The target is a DUF3718 domain-containing protein from Vibrio, and the sequence used here may be just one domain of it. The site is a stretch of strands with neighboring loop and helix residues, where hydrophobic and aromatic side chains lie among several positive charges.

Target sequence: MRTMIILLLLIASHSAYAYDDSKRYKAAKFYKNKAQSAVSNSKANLKGECQLMLTMQHIDRKYAQLKRITHIGSPKICKIAKNKLKSYLNKSTRYDVTEKYLRIEVSRWD

Starting minibinder, 64 residues: MKIIITESDVKNKKIFLGNNVINPDDPDISLEEAVEIAVNWIEFLGKSLVGFKKKGKSYELTFV

Structure prediction before any mutation:
Amino acid sequence: MRTMIILLLLIASHSAYAYDDSKRYKAAKFYKNKAQSAVSNSKANLKGECQLMLTMQHIDRKYAQLKRITHIGSPKICKIAKNKLKSYLNKSTRYDVTEKYLRIEVSRWD
Amino acid sequence: MKIIITESDVKNKKIFLGNNVINPDDPDISLEEAVEIAVNWIEFLGKSLVGFKKKGKSYELTFV
């Protein structure tokens, strides 16, 4: 009985893989908060989601610049999120992990 | 599913991942960088890359 419960919990953990990095990396949380706020504050009536992939380029061991934004999702939501994040292009943030790509998702359901 | 990424796709700044379109913004990227981005998008979308072939000036990616 206990062994089956442990196995089911492990399966549920794998099934709940988060593709959004905002709970894993502070930089992803920062960019997500900015993009999500822009989407949430838009006057437009919006429904859908946008997945964005942010390319980070290290300038040293502890700092990286945002170098590229790619996205898949609702065109209007993605445009708002991307336009907000463009203000961070080529700007440094603390990023002391090796992952080159940050993955965030923003959404709005009116 | 299979996708093919060509130098023309990169020049036109349109990378198709099935029915999804990855729009790399400025600056321009190389074919190899575009392929790397596509592989990472496959993972982000919850798919697994199962085939990778370079065919001259293009790349064929197979994923499930």

Every structure and binding outcome described here is computed, and none is measured.

At the start, the binder's third strand lies against target Thr70, His71 and Ile72. Its second helix covers target Gln51, Leu52, Met53, Tyr101 and Arg103. Binder Glu33 and Glu36 form salt bridges with target Arg68 and Lys100, respectively, while binder Asp25 pairs with target Lys82 and Lys86. Each mutant is made from the best binder so far, called the baseline, and compared with it.

The first mutant changes asparagine 20 to lysine, asparagine 23 to methionine and phenylalanine 44 to tryptophan. On the strand, Asn20 touches target Ile72 and Asn23 touches target His71, while Phe44 on the helix rests against target Tyr19, Gln51, Met53 and Arg103. The modelled interaction gets stronger, and all three mutations enter the baseline. Lys20 keeps the Ile72 contact, and Met23 makes a backbone-to-backbone hydrogen bond with His71. Trp44 reaches target Leu52 and Ile104 and hydrogen-bonds to the Tyr19 backbone. Its larger ring and NH group plausibly help, though this mutant cannot apportion the credit.

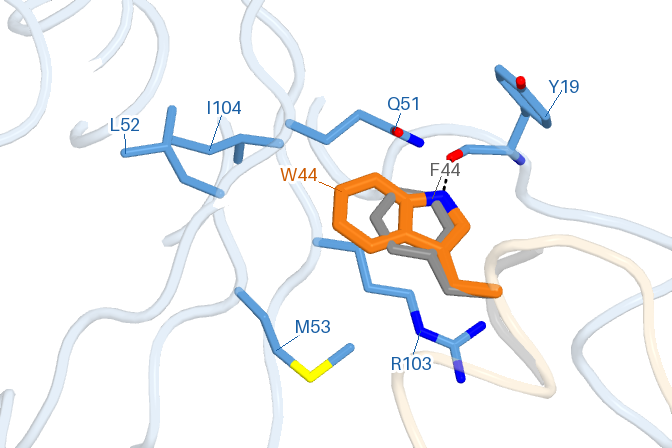
Phenylalanine 44 to tryptophan near target Tyr19, Leu52, Met53 and Ile104, with the old binder laid onto the new pose, the old side chain gray, the new one orange and target residues blue. In every panel, a dashed line is a polar contact in that particular model; the text counts only contacts that most of the models share.

Next come lysine 20 to arginine, isoleucine 29 to lysine and glutamate 36 to glutamine. Lys20 touches target Ile72, Ile29 in the loop touches target Arg68, and Glu36 engages target Lys100 and Tyr101. The modelled interaction becomes far weaker, so the baseline stands. No reliable pose emerges, but putting a positive charge near Arg68 while removing the acid facing Lys100 could spoil the charge match.

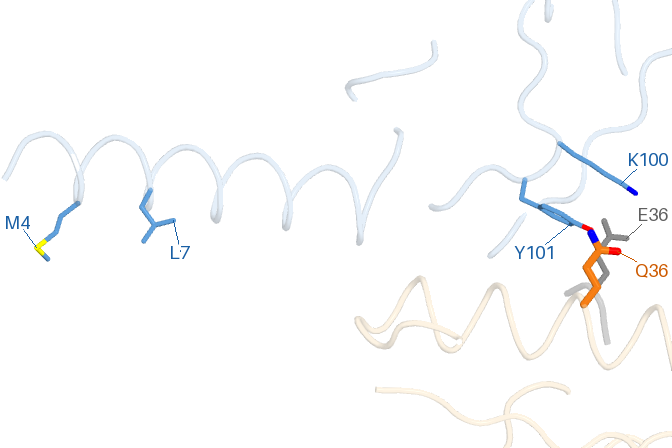
Glutamate 36 to glutamine, with target Lys100 and Tyr101.

Three helix mutations follow: glutamate 33 to aspartate, isoleucine 37 to leucine and tryptophan 44 to aspartate. Glu33 pairs with target Arg68, Ile37 lies against target Thr70 and Tyr101, and Trp44 covers the patch around target Met53. Together they weaken the modelled interaction greatly. The binder cannot be placed with confidence. Trading a broad ring for a small acid is a likely cost, although the other mutations may contribute.

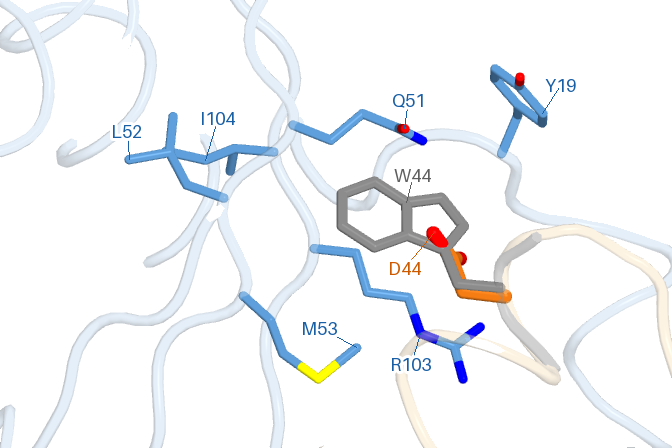
Tryptophan 44 to aspartate, laid onto the earlier pose beside target Tyr19, Met53 and Arg103.

A single mutation, glutamate 33 to tryptophan, replaces the acid paired with target Arg68. The result is a much weaker modelled interaction. Trp33 still leans on Arg68 but cannot form the salt bridge, and contacts from binder Asp25 to target Lys82 and binder Ile37 to target Tyr101 lose their packing. Bulk appears to be a poor substitute for charge here.

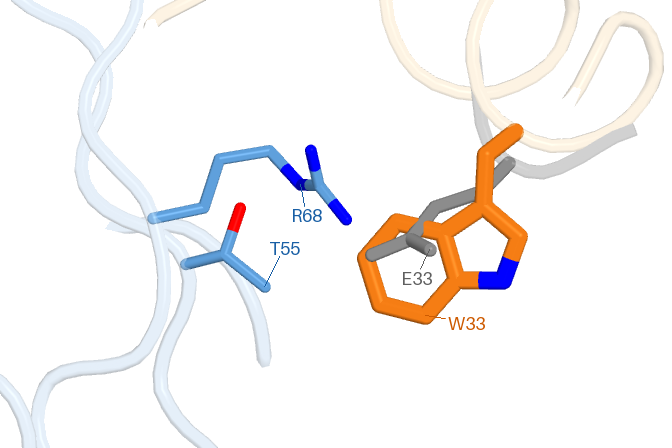
Glutamate 33 to tryptophan, with target Thr55 and Arg68.

Another mutant combines isoleucine 22 to methionine, methionine 23 to serine and tyrosine 59 to methionine. Ile22 contacts target Thr70 and Ile72, Met23 pairs with target His71, and Tyr59 on the fifth strand has no lasting target contact. The modelled interaction weakens sharply. Met22 and Ser23 keep the same partners and Met59 gains none, while binder Trp44 loses target Leu52. These small differences do not readily explain so large a drop.

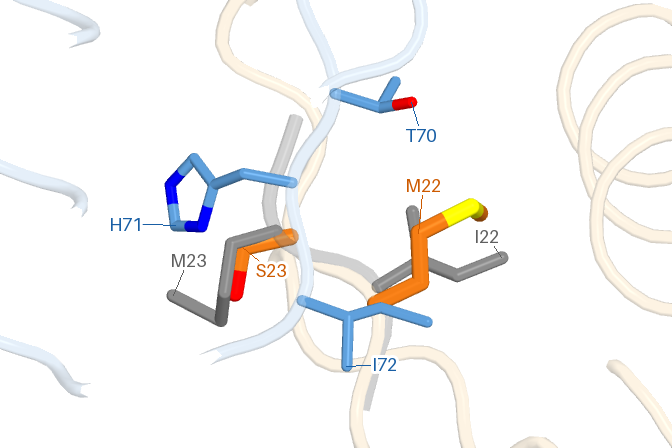
Isoleucine 22 to methionine and methionine 23 to serine, with target Thr70, His71 and Ile72.

Valine 21 to tryptophan comes with methionine 23 to serine and tryptophan 44 to tyrosine. Val21 only grazes target His71 and Ile72, Met23 bonds to the His71 backbone, and Trp44 spans the target's Met53 patch. This mutant's modelled interaction is far weaker. Trp21 finds no steady partner, and Ser23 lacks the backbone bond. Tyr44 keeps the hydrogen bond to target Tyr19 but loses target Gln51, Leu52 and Ile104. Both the strand and the helix probably fit less closely.

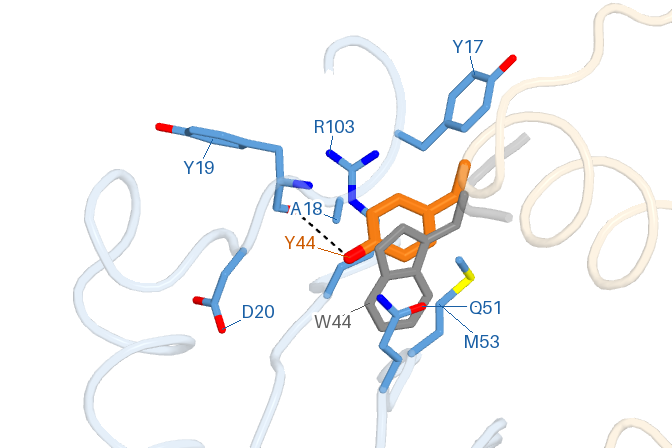
Tryptophan 44 to tyrosine, with target Tyr19, Gln51, Met53 and Arg103.

The next set is lysine 20 to serine, aspartate 26 to tyrosine and tryptophan 41 to tyrosine. Lys20 touches target Ile72, Asp26 brushes target Arg68, and Trp41 spans two target strands, from Gln51 to Met53 and from Thr70 to Ile72. A large weakening of the modelled interaction follows. Ser20 retains Ile72, Tyr26 hydrogen-bonds to Arg68, and Tyr41 bonds to the target backbone but no longer packs against Leu52, Thr70 or His71. Binder Trp44 also loses Leu52 and picks up target Asp20. The new hydrogen bonds may not repay the lost packing.

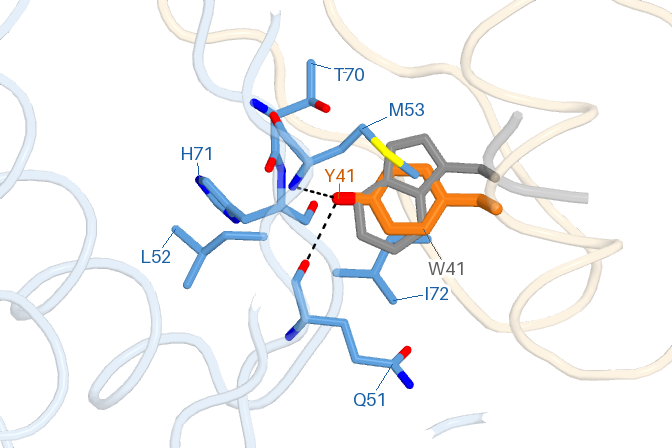
Tryptophan 41 to tyrosine, with target Gln51, Leu52, Met53, Thr70, His71 and Ile72.

Isoleucine 37 to methionine alters only the helix residue lying against target Thr70 and Tyr101. The modelled interaction gets weaker. Met37 keeps Thr70 but loses Tyr101, which suggests that branched isoleucine fills this space better than a flexible, unbranched chain.

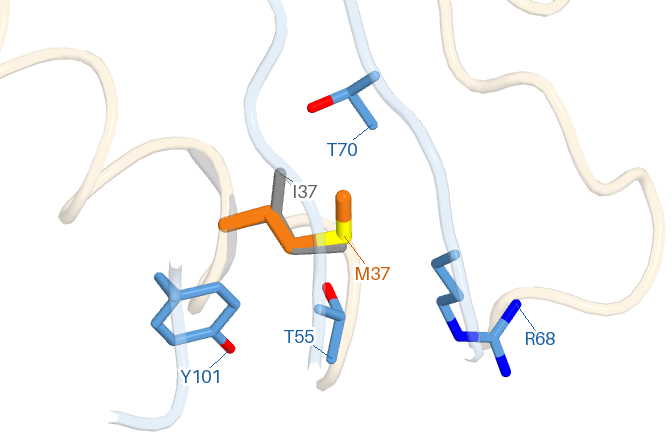
Isoleucine 37 to methionine, with target Thr70 and Tyr101.

Glutamate 43 to isoleucine changes a helix residue that only skims target Arg103. The modelled interaction is essentially unchanged, and the mutation is not carried forward. Ile43 makes no persistent target contact, so this position probably contributes little to the interface.

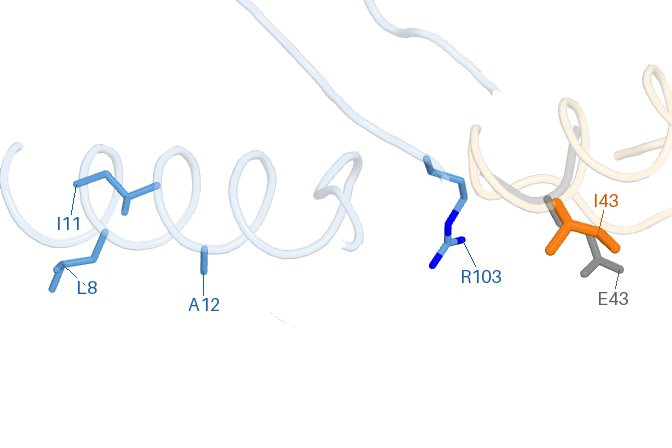
Glutamate 43 to isoleucine, with target Leu8, Ile11, Ala12 and Arg103.

Lysine 20 to leucine, asparagine 40 to serine and leucine 45 to valine are made together. Lys20 contacts target Ile72, Asn40 sits against target Met53 and Tyr101, and Leu45 lightly touches target Gln51 and Ile72. The modelled interaction turns much weaker. There is no dependable pose to inspect. Shortening two helix side chains might leave gaps, but the cause is unresolved.

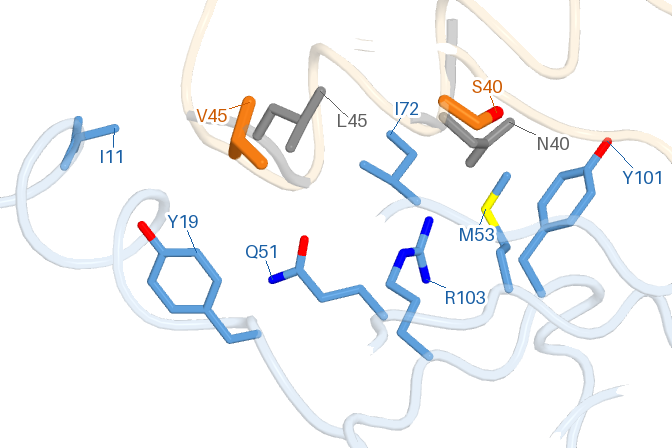
Asparagine 40 to serine and leucine 45 to valine, with target Gln51, Met53, Ile72 and Tyr101.

Glutamate 33 to arginine reverses the charge of the residue paired with target Arg68. This makes the modelled interaction far weaker. The prediction settles on no trustworthy arrangement, plausibly because an attraction has become a repulsion between two arginines.

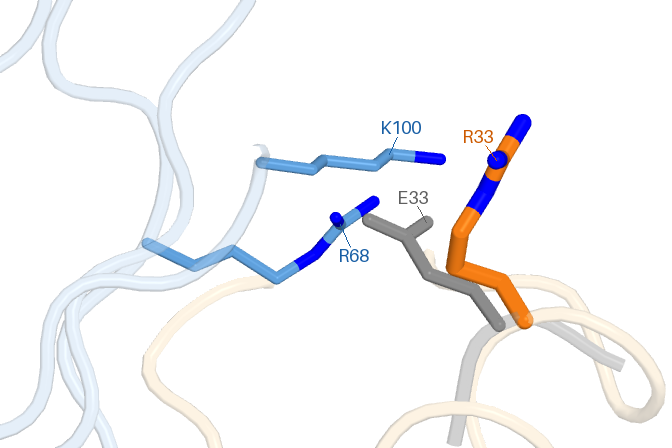
Glutamate 33 to arginine, with target Arg68 and Lys100.

The following mutant carries isoleucine 29 to alanine, glutamate 36 to lysine and tyrosine 59 to arginine. Ile29 touches target Arg68, Glu36 pairs with target Lys100 and hydrogen-bonds to target Tyr101, and Tyr59 has no regular partner. The modelled interaction weakens. Ala29 still reaches Arg68 and Arg59 stays unengaged, but Lys36 makes neither of the glutamate's bonds, and binder Ile37 loses Tyr101. The charge reversal beside Lys100 is the likeliest cause, though it is not isolated.

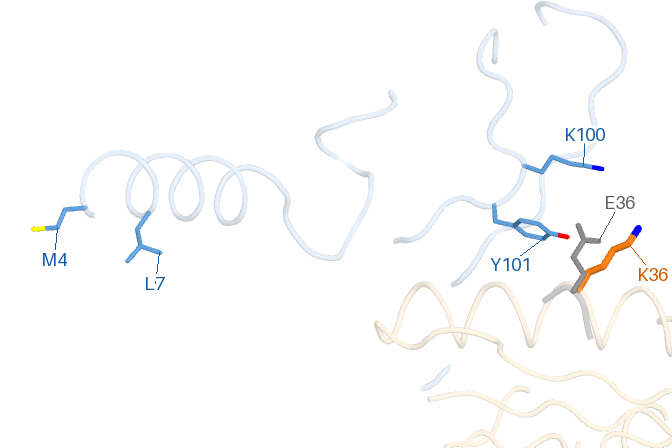
Glutamate 36 to lysine, with target Lys100 and Tyr101.

Glutamate 33 to valine puts a small hydrophobic residue in place of the salt bridge partner of target Arg68. The modelled interaction comes out much weaker. Val33 scarcely reaches Arg68, binder Ile37 loses target Tyr101, and binder Trp44 loses target Ile104. With tryptophan, arginine and valine each costly on its own, the shared explanation seems to be the missing negative charge.

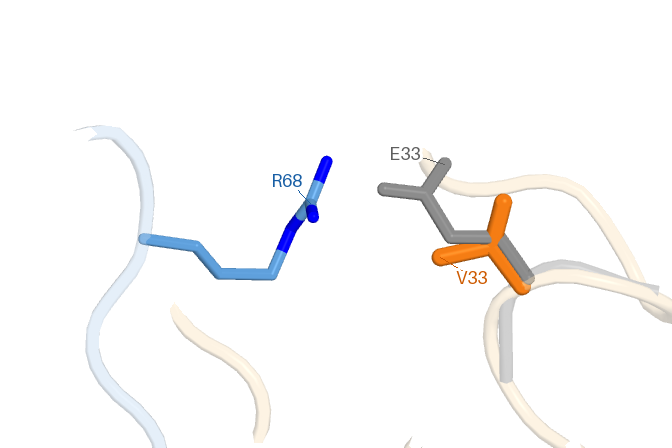
Glutamate 33 to valine beside target Arg68, with the old binder laid onto the new pose.

Valine 21 to leucine joins glutamate 36 to isoleucine and glutamate 43 to leucine. Val21 is marginally in contact with target His71 and Ile72, as Glu43 is with target Arg103, whereas Glu36 bonds to target Lys100 and Tyr101. The outcome is a weaker modelled interaction. Leu21 and Leu43 add no contacts. Ile36 still rests on Tyr101 without the polar bonds, and binder Ile37 loses that ring. Hydrophobic contact at position 36 probably cannot replace the carboxylate.

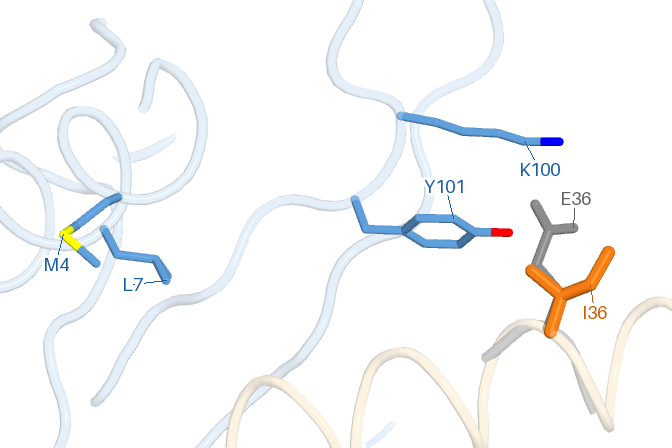
Glutamate 36 to isoleucine, with target Lys100 and Tyr101.

Along the helix, glutamate 33 to aspartate accompanies valine 39 to phenylalanine and tryptophan 44 to serine. Glu33 pairs with target Arg68, Val39 has no stable partner, and Trp44 covers the target's Met53 patch. The modelled interaction gets far weaker. Asp33 preserves the salt bridge, Phe39 stays unengaged, and Ser44 meets only target Tyr19 and Arg103. Other contacts shift, with binder Trp41 gaining Tyr19 and binder Ile22 losing target Thr70, for example. Loss of the large ring is a plausible main cause, but the shorter acid may matter too.

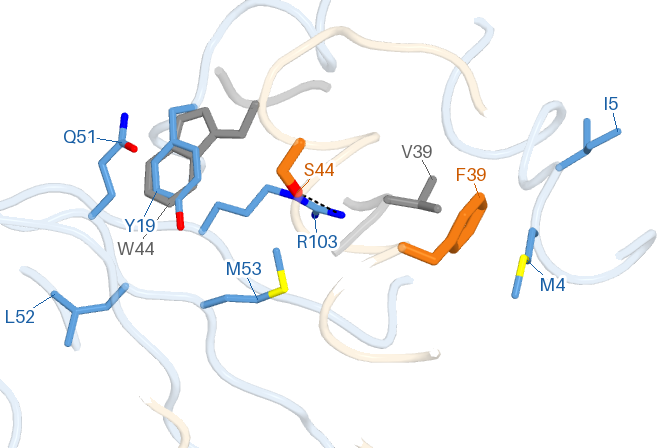
Tryptophan 44 to serine and valine 39 to phenylalanine, with target Tyr19, Met53 and Arg103.

Three aromatic residues arrive through lysine 20 to tyrosine, glutamate 32 to tryptophan and glutamate 36 to tyrosine. Lys20 touches target Ile72, Glu32 has no consistent contact, and Glu36 holds target Lys100 and Tyr101. The modelled interaction is greatly weakened. The binder's placement is too uncertain to read contacts from, although removing the acid at position 36 may again play a part.

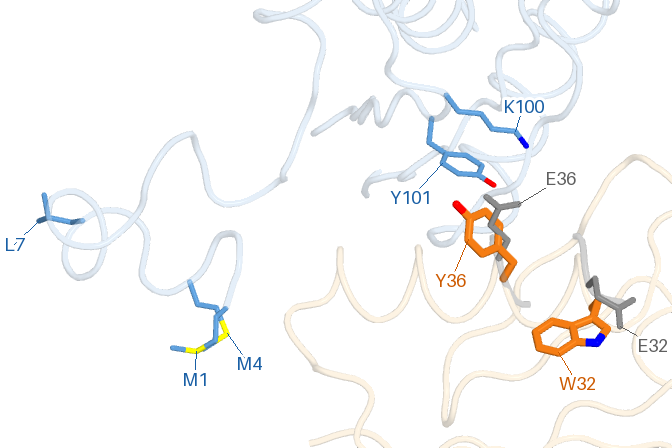
Glutamate 36 to tyrosine and glutamate 32 to tryptophan, with target Met4, Lys100 and Tyr101.

Tryptophan 44 to phenylalanine restores the starting residue, removing the indole that bonds to the target Tyr19 backbone and covers the Met53 patch. With this alone, the modelled interaction gets weaker. Phe44 touches target Tyr19, Gln51 and Arg103 but lacks the hydrogen bond and the contacts with target Leu52, Met53 and Ile104, while binder Ile37 gains Met53. This isolates a predicted benefit of tryptophan, likely from its reach and its ring NH.

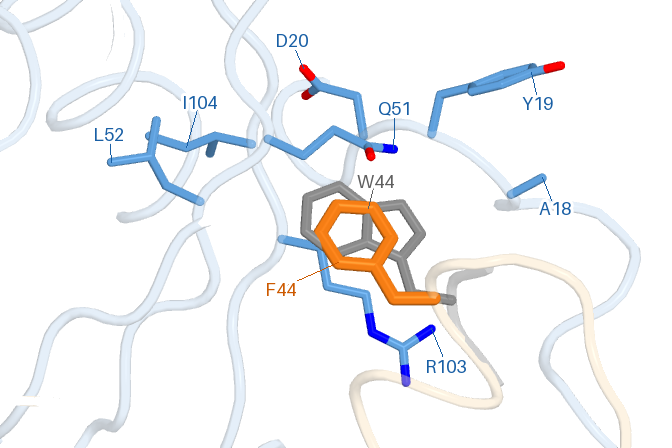
Tryptophan 44 to phenylalanine, with target Tyr19, Gln51, Leu52, Arg103 and Ile104.

In the strand and adjoining loop, the mutations are methionine 23 to glutamate, proline 27 to threonine and aspartate 28 to asparagine. Met23 pairs with target His71, Pro27 has no sustained contact, and Asp28 just brushes target Arg68. The modelled interaction strengthens, and this mutant becomes the baseline. Glu23 keeps the backbone bond, while Thr27 and the backbone of Asn28 hydrogen-bond to Arg68. Binder Asp26 gains a salt bridge with target Lys86, although binder Asp25 and Trp41 lose packing against target Lys82 and Thr70, respectively. A loop better arranged around the positive charges may explain the gain, which cannot be assigned to one mutation.

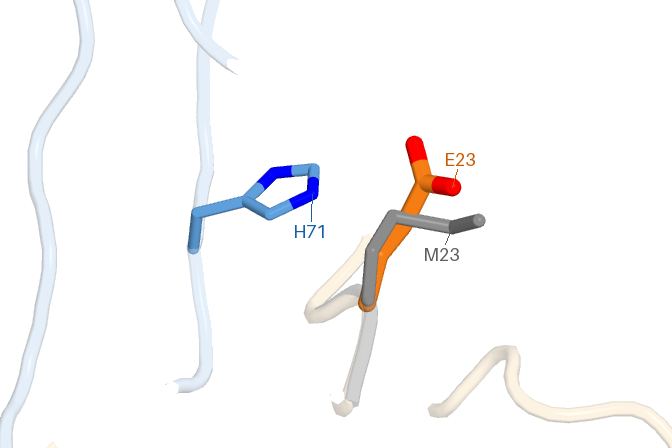
Methionine 23 to glutamate, with target His71.

Proline 24 to phenylalanine changes a loop residue in faint contact with target Ile69, Thr70 and Lys82. The modelled interaction grows stronger, and the mutation is kept. Phe24 settles against Thr70, and binder Asp26 moves its salt bridge from target Lys86 to target Arg68, which loses its packing with binder Asp25 and its hydrogen bond with binder Thr27. The ring probably adds useful surface, and removing proline may let the loop adjust.

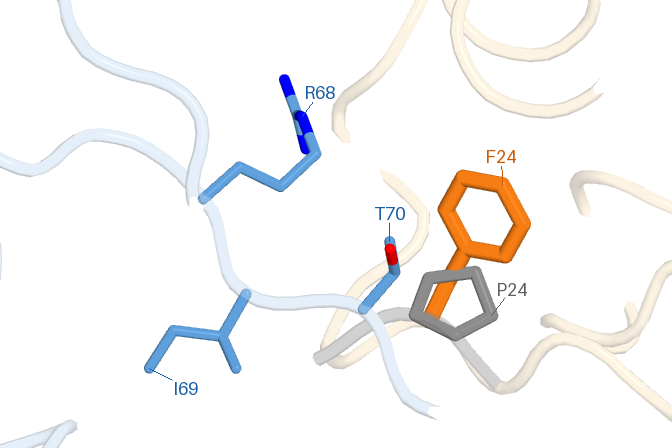
Proline 24 to phenylalanine, with target Arg68, Ile69 and Thr70.

This mutant is the best design overall, with a confidently predicted interface and a modelled interaction far stronger than at the start. It differs from the starting binder at Lys20, Glu23, Phe24, Thr27, Asn28 and Trp44.

Final sequence: MKIIITESDVKNKKIFLGNKVIEFDDTNISLEEAVEIAVNWIEWLGKSLVGFKKKGKSYELTFV

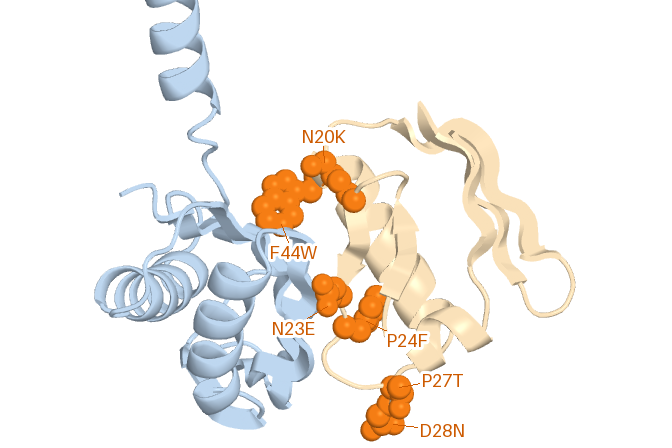
The whole final complex, with the target pale blue, the binder pale orange and side chains that differ from the start as orange spheres.

Against this target, the predictions favor a helix with two broad aromatic side chains, supported by acids. Binder Trp44 covers the patch around target Met53 and does better than phenylalanine, while binder Trp41 spans two target strands, though it is only ever replaced alongside other mutations. Binder position 37 prefers isoleucine to methionine, with Asn40 nearby against target Met53 and Tyr101. Glutamate is strongly favored at binder position 33, facing target Arg68, and probably at 36, facing target Lys100 and Tyr101.

Along the binder's strand, the favored arrangement keeps Lys20 and Ile22 against target Ile72 and a backbone bond from position 23 to target His71. In the loop it places Phe24 on target Thr70 and acidic or polar groups toward target Arg68 and Lys82. The predictions argue against shrinking the tryptophans or neutralizing or reversing Glu33 and Glu36, and they show no gain from a hydrophobic residue at peripheral position 43.